The target was a DUF86 domain-containing protein from Alphaproteobacteria: MGRTVLLRLSDIMDAISGIEAVIGQASFKSYTDNWGMQRAVERGLEIISEASRHIPDDLKELAPDIPWRQIAAIGNLLRHEYQRTDVRATWNIVGEHLPPLAAAIRLLTAEAERQERE

The starting design was a 92-residue minibinder: MPPEDVARNGRGYILPIRIEEPDSPERRRAERAIASFLESLGAASVAVHRTGNGAWVAALFPRSRAGEVRARVRAFLRERPDIAPLVRLRLR

Predicted complex (target, then binder):
């Protein structure tokens, strides 16, 4: 496991944290009404999606309940549907998929750090 | 096998437990109780991620123990009616 993997894991965690900070206590209604918040979430999701493609499969196998393939596909969806991004879809990704991913990333980071010392 | 080696070569498994409850003292107690229980089962590591709407407790175990750990978590929750309603156990 290389230093590059730790950087990718850090990029994911930083992007999740940034999205959570931007949303704060927002409701779905306020998210729907806030163009800038939506764009910030979309950019954070693109970062997560791209970084996730660089996580080694053996680390992903530790967290099989994370939908790695769907996460990797987020960036393509956002790039191809710029004018029609479904606000409900990005909201649901943030609420349903990012928290379990964050918990998994914390453990994957610890494991990658352990492997690097070997 | 030492606990720190459990994930080597893909032999580990991260067990996720979802607590579906707004932030509150009750939710934080549930988080701590579940994390402590997973530690008592010999988890190699435990992490908690908190949001305003819930929390996820994740723990790393040997893959061969996944069924046993899942069963023990279910039994623990059966004996804890103060926690069980808050929890969604997702394995796959």
């Amino acid at each position: 496991m290389g230093r590059t993997v730790l950087l990718r894991l850090s990029d994911i965690m930083d992007a999740i944290s940034g999205i959570e900070a931007v949303i704060g206590q927002a409701s779905f209604k306020s998210y729907t009404d806030n163009w800038g918040m939506q764009r910030a979430v979309e950019r954070g999701l693109e970062i997560i999606s791209e970084a996730s493609r660089h996580i080694p499969d053996d680390l992903k196998e530790l967290a099989p309940d994370i939908p790695w393939r769907q996460i990797a596909a987020i960036g393509n969806l956002l790039r191809h549907e710029y004018q029609r991004t479904d606000v409900r879809a990005t909201w649901n990704i943030v609420g349903e998929h990012l928290p379990p991913l964050a918990a998994a990333i914390r453990l994957l980071t610890a494991e990658a750090e352990r492997q690097e010392r070997e | 096998m030492p606990p720190e080696d459990v994930a080597r070569n893909g032999r580990g498994y991260i067990l996720p437990i979802r607590i579906e409850e707004p932030d509150s003292p009750e939710r934080r107690r549930a988080e701590r109780a579940i994390a402590s229980f997973l530690e008592s089962l010999g988890a190699a590591s435990v992490a908690v991620h908190r949001t305003g709407n819930g929390a996820w407790v994740a723990a790393l175990f040997p893959r061969s123990r996944a069924g046993e750990v899942r069963a023990r978590v279910r039994a623990f929750l059966r004996e804890r009616p103060d926690i069980a309603p808050l929890v969604r156990l997702r394995l796959r």

The site was a mostly helical surface of the target. Pro99, Pro100, Ala102, Ala103, Leu107 and Leu108 formed a nonpolar patch along one helix, with charged Glu20, Glu96 and Arg106 at its borders. Next to it, a helix ending at Leu62 led into a loop from Ala63 to Ile66. The binder met this surface mainly with three strands.

All effects on binding were judged from predicted structures of the complex, so structures and outcomes alike were computed, not measured. In each round, a script made substitutions in the best design so far, called the parent.

The first round tried Gly12Glu in the binder's first strand, where the glycine only grazed the target's Glu61 and Leu62. With this substitution, the complex was predicted to be far less stable, and the parent stayed. The variant could not be placed reliably on the target. A larger, negative side chain may have been crowded here or repelled by the target's Glu61.

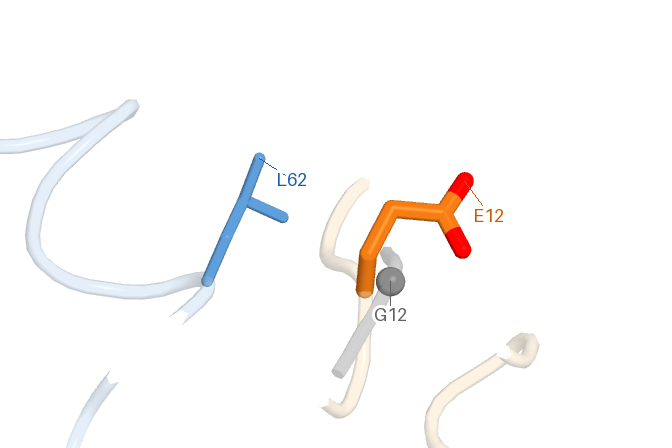
Gly12Glu is shown with the variant laid onto the parent's pose, the old residue in gray, the new one in orange and the target's Leu62 in blue. In every panel, a dashed line is a polar contact in that particular model; only those that persist from model to model count as bonds in the text.

Ile14Leu changed a residue in the same strand that made a backbone-to-backbone hydrogen bond with the target's Leu62 and nestled among Leu62, Ala63, Leu107 and Leu108. The predicted effect was much weaker binding, so isoleucine was kept. No trustworthy pose emerged. The two side chains are the same size, which suggested that shape mattered: isoleucine branches nearer the backbone, and it also suits strands better.

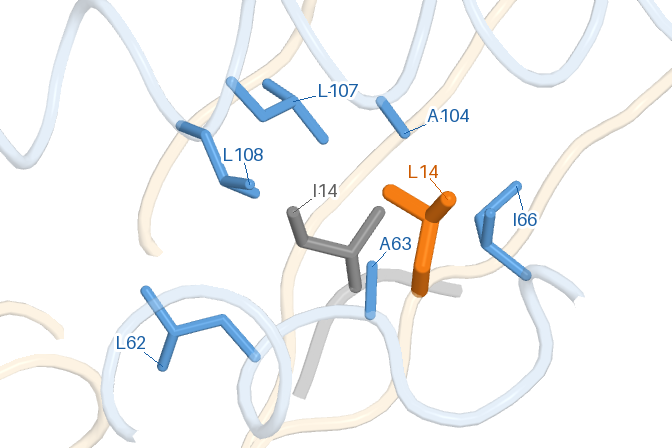
Ile14Leu is shown with the target's Leu62, Ala63, Leu107 and Leu108.

Next came Asp5Leu, at a position in the binder's first helix with no lasting target contact. The resulting binder was modelled as about as tight as the parent and was not adopted. Leucine found no partner either, though the binder's Glu4 now sat near the like-charged Glu118 of the target. Position 5 seemed to contribute little to the interface.

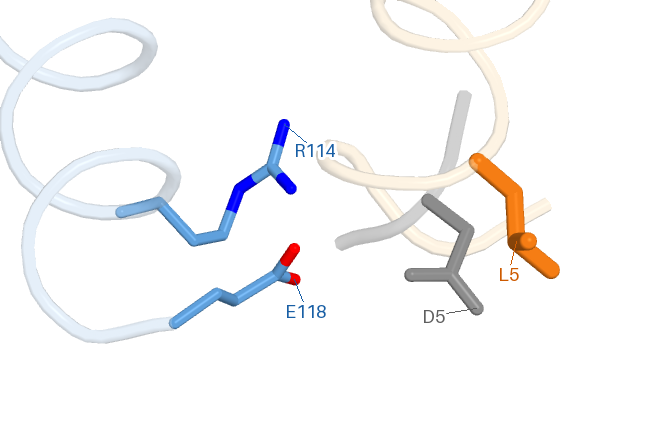
Asp5Leu is shown with the target's Arg114 and Glu118.

Gly54Asn replaced a glycine in the binder's third strand that had no consistent contact with the target. According to the prediction, it made the binder far better at holding the target, and the variant became the parent. The asparagine made no steady contact either, so contacts did not explain the gain. One possibility is that it limited the strand's flexibility near the binder's Trp56.

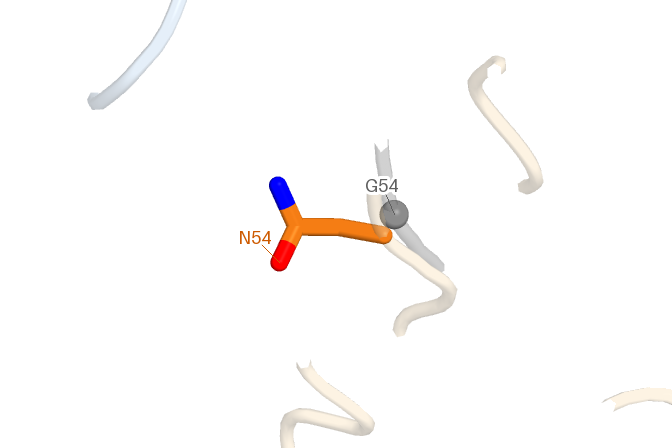
Gly54Asn is shown with no target residue close enough to be drawn.

His49Leu and Trp56Tyr were tried together. In the binder's second strand, His49 hydrogen-bonded to the target's Glu20 and Arg106 and lay against Pro99, Ala102 and Ala103. Trp56, in the third, covered the target's Pro99 and Pro100. With both substitutions, the complex was expected to be much less stable, and they were dropped. The pose became uncertain. Leucine cannot make histidine's side-chain hydrogen bonds and tyrosine offers a smaller ring surface, so either could have been responsible.

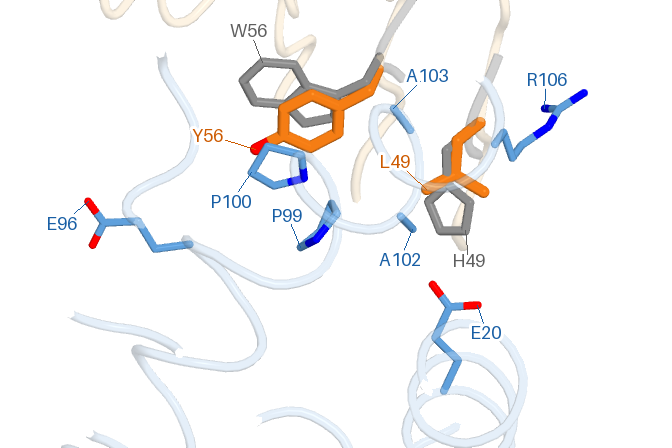
His49Leu and Trp56Tyr are shown with the target's Glu20, Pro99, Pro100, Ala102, Ala103 and Arg106.

Another round paired Ser45Glu with Ala58Tyr. The binder's Ser45, in the second strand, brushed the target's Leu107, while Ala58, in the third, rested on the target's Ala103. The computed effect was far weaker binding, and neither was kept. There was no dependable pose to inspect. A tyrosine may not have fitted where two alanines met, but a new charge beside a leucine could also have hurt.

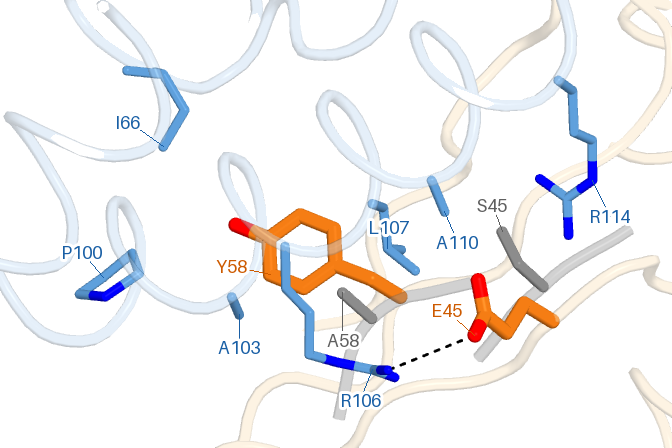
Ser45Glu and Ala58Tyr are shown with target residues including Ala103, Arg106 and Leu107.

Ala59Gly removed a methyl group from a third-strand residue in faint contact with the target's Leu107. The result was predicted to be a much looser binder than the parent and was discarded. Glycine kept the faint contact, but the binder's Tyr13 lost its hydrogen bond to the target's Asp65, and its Ala58 no longer rested on the target's Ala103. Glycine may have loosened the strand and unsettled the sheet.

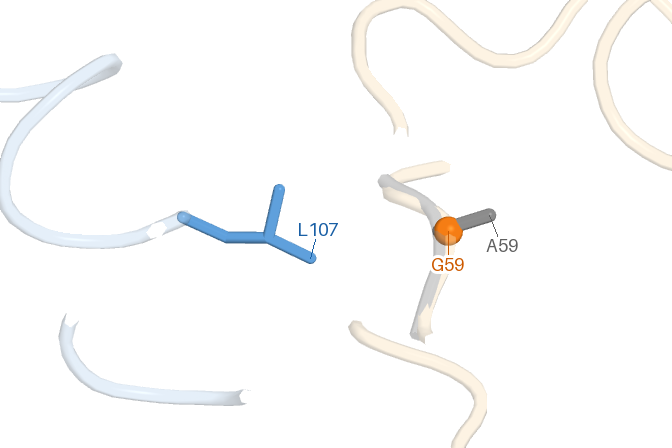
Ala59Gly is shown with the target's Leu107.

Ser36Ala, in the binder's second helix, came with Arg90Pro, in a loop near the end of its chain. Neither old residue touched the target consistently. In the prediction, the pair made the binder better at holding the target, and both joined Asn54 in the parent. The new residues made no lasting contacts that would explain this. Alanine favors helices and proline stiffens loops, so either might have steadied the fold.

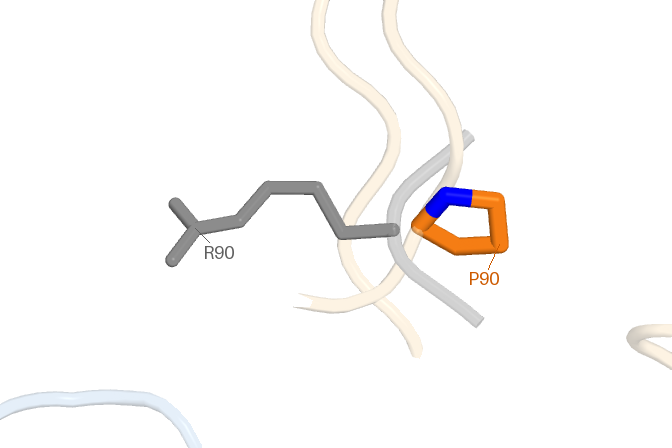
Arg90Pro is shown with no target residue near enough to appear.

Ala59Gly was then tried on this new parent, whose Ala59 still only skimmed the target's Leu107. With glycine there, the modelled complex was again far less stable, and alanine stayed. The light contact survived, while the binder's Ala58 again lost its seat on the target's Ala103. The repeat supported the idea that Ala59 helped hold its neighbor in position.

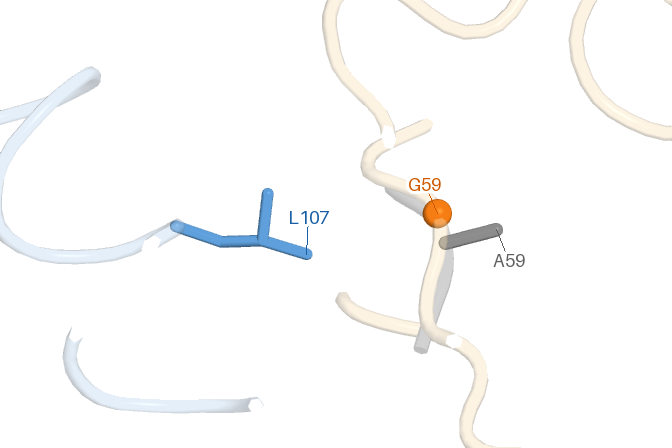
Ala59Gly is shown beside Leu107 of the target.

Leu91Val shortened a binder loop residue that had no regular contact with the target. The expected effect was binding neither stronger nor weaker, and the parent was unchanged. Valine just reached the target's Asp65, apparently too lightly to matter.

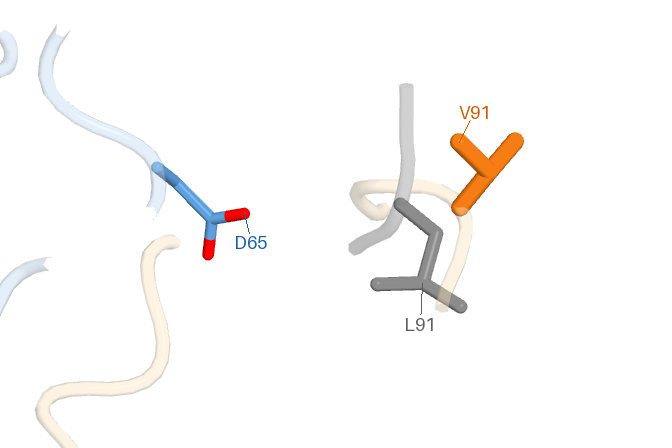
Leu91Val is shown with the target's Asp65.

Asn54Gly restored the binder's original glycine, replacing an asparagine that by now lightly touched the target's Gly95 and Pro99. This binder was computed to be far looser than the parent, so asparagine remained. Glycine had no persistent contact. The result agreed with the earlier round at this position, and since the lost contacts were so slight, an effect on backbone shape seemed plausible.

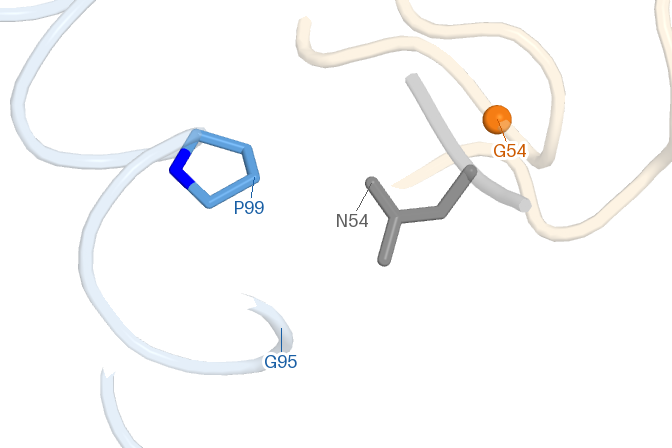
Asn54Gly is shown with the target's Gly95 and Pro99.

Leu60Phe enlarged a third-strand residue that grazed the target's Leu107. According to the prediction, it made the binder worse at holding the target, and it was not carried forward. The phenylalanine did settle against the target's Leu62. Making room for the ring may have cost more than that contact returned.

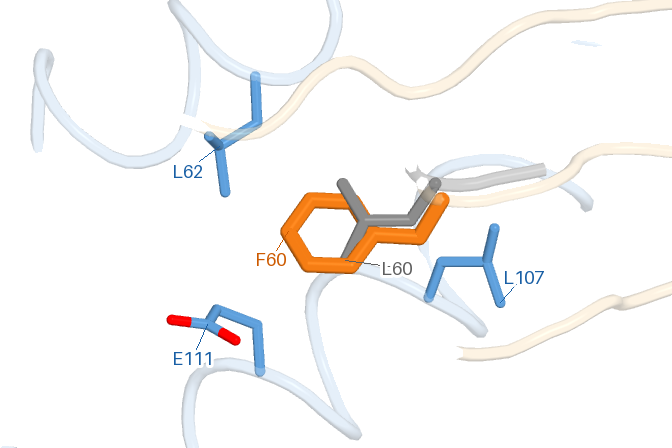
Leu60Phe is shown with the target's Leu62, Leu107 and Glu111.

His49Arg was combined with Arg63Pro. The binder's His49 bridged the target's Glu20 and Arg106 above the nonpolar patch, and Arg63, in its third helix, hydrogen-bonded to the backbone of the target's Glu61. With this pair, the complex was predicted to be far less stable, and the parent stood. No convincing placement was found. Arginine may have been repelled by the target's Arg106, while proline could not donate the old hydrogen bond. The round could not separate these effects.

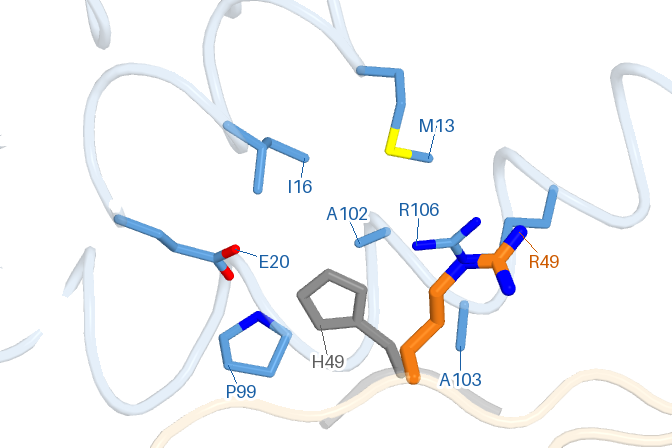
His49Arg is shown with the variant laid onto the parent's pose, near the target's Glu20, Pro99, Ala102, Ala103 and Arg106.

Ala47Leu and Trp56His changed two binder residues facing the same target helix: Ala47 lay against its Arg106 and Leu107, and Trp56 against its Pro99 and Pro100. The predicted effect was weaker binding, and both were set aside. Leucine added a contact with the target's Ala103, and histidine still met both prolines. New hydrogen bonds ran from the binder's Arg18 to the backbone of the target's Gly95 and Glu96, and from the binder's Val48 backbone to the target's Arg106. However, the binder's His49 lost its bond to that arginine, and its Ala58 left the target's Ala103. Those losses, or the smaller ring, may have outweighed the gains.

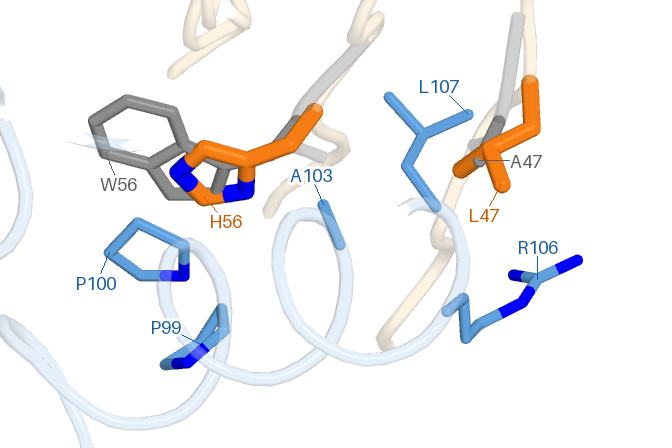
Ala47Leu and Trp56His are shown with the target's Pro99, Pro100, Ala103, Arg106 and Leu107.

Pro16Leu replaced a proline in the binder's first strand that leaned on the target's Asp65. The resulting binder was predicted to be tighter than the parent and took its place. Leucine lay against the target's Ile66 instead, giving a nonpolar side chain a nonpolar partner. That match probably helped, and removing a proline may also have made the strand more regular.

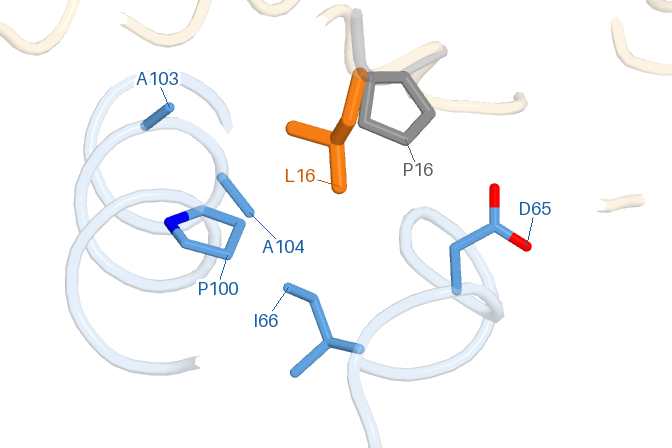
Pro16Leu is shown with the target's Asp65, Ile66, Pro100, Ala103 and Ala104.

His49Met altered only the binder histidine that bonded to the target's Glu20 and Arg106 and covered its Pro99, Ala102 and Ala103. By the prediction, it made the binder far worse at holding the target, and histidine was retained. Methionine touched the two alanines but lost the proline and both hydrogen bonds. The binder's Val48 gained a backbone hydrogen bond to the target's Arg106. Farther away, the target's Arg114 lost a backbone hydrogen bond with the binder's Glu4 and was no longer near the binder's like-charged Arg8. Nonpolar packing apparently could not replace histidine's polar ring.

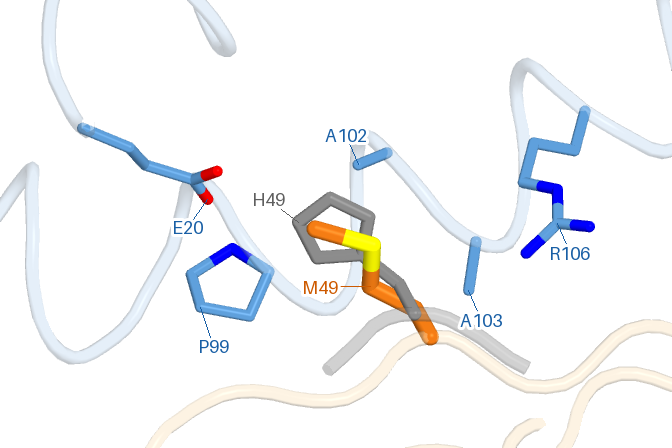
His49Met is shown with the target's Glu20, Pro99, Ala102, Ala103 and Arg106.

The best design overall carried Pro16Leu, Ser36Ala, Gly54Asn and Arg90Pro. It was predicted to bind far better than the starting design, and its interface was modelled with confidence.

Its sequence was: MPPEDVARNGRGYILLIRIEEPDSPERRRAERAIAAFLESLGAASVAVHRTGNNAWVAALFPRSRAGEVRARVRAFLRERPDIAPLVRLPLR

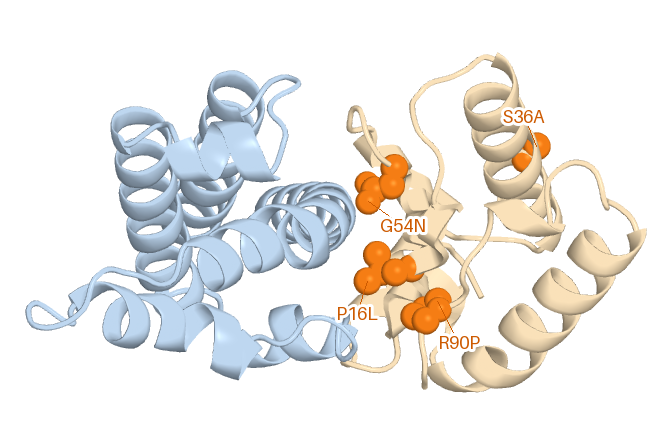
The whole final complex is shown with the target in pale blue, the binder in pale orange and the side chains that differ from the start as orange spheres.

For this target, the predictions favored closely fitted nonpolar side chains on the binder's strands, with polar partners at the edges. In the first strand, that meant isoleucine at position 14 against the target's leucines, and leucine at 16 against its Ile66. At binder position 49 they favored histidine, which could both pack and hydrogen-bond to the target's Glu20 and Arg106. The best design also kept small alanines at 47 and 58 against the target helix and a broad tryptophan at 56 over its prolines, although these were only changed in pairs. Around the rim, the binder's Tyr13 hydrogen-bonded to the target's Asp65, and its Arg8 and Arg18 formed salt bridges with the target's Glu118 and Glu96, respectively; none of these three was varied.

The predictions also favored binder residues that hardly met the target: asparagine at 54, alanine at 59, and Ala36 with Pro90 as a pair. They argued against glycine at 54 or 59, glutamate at 12, leucine at 14, phenylalanine at 60 and giving up His49.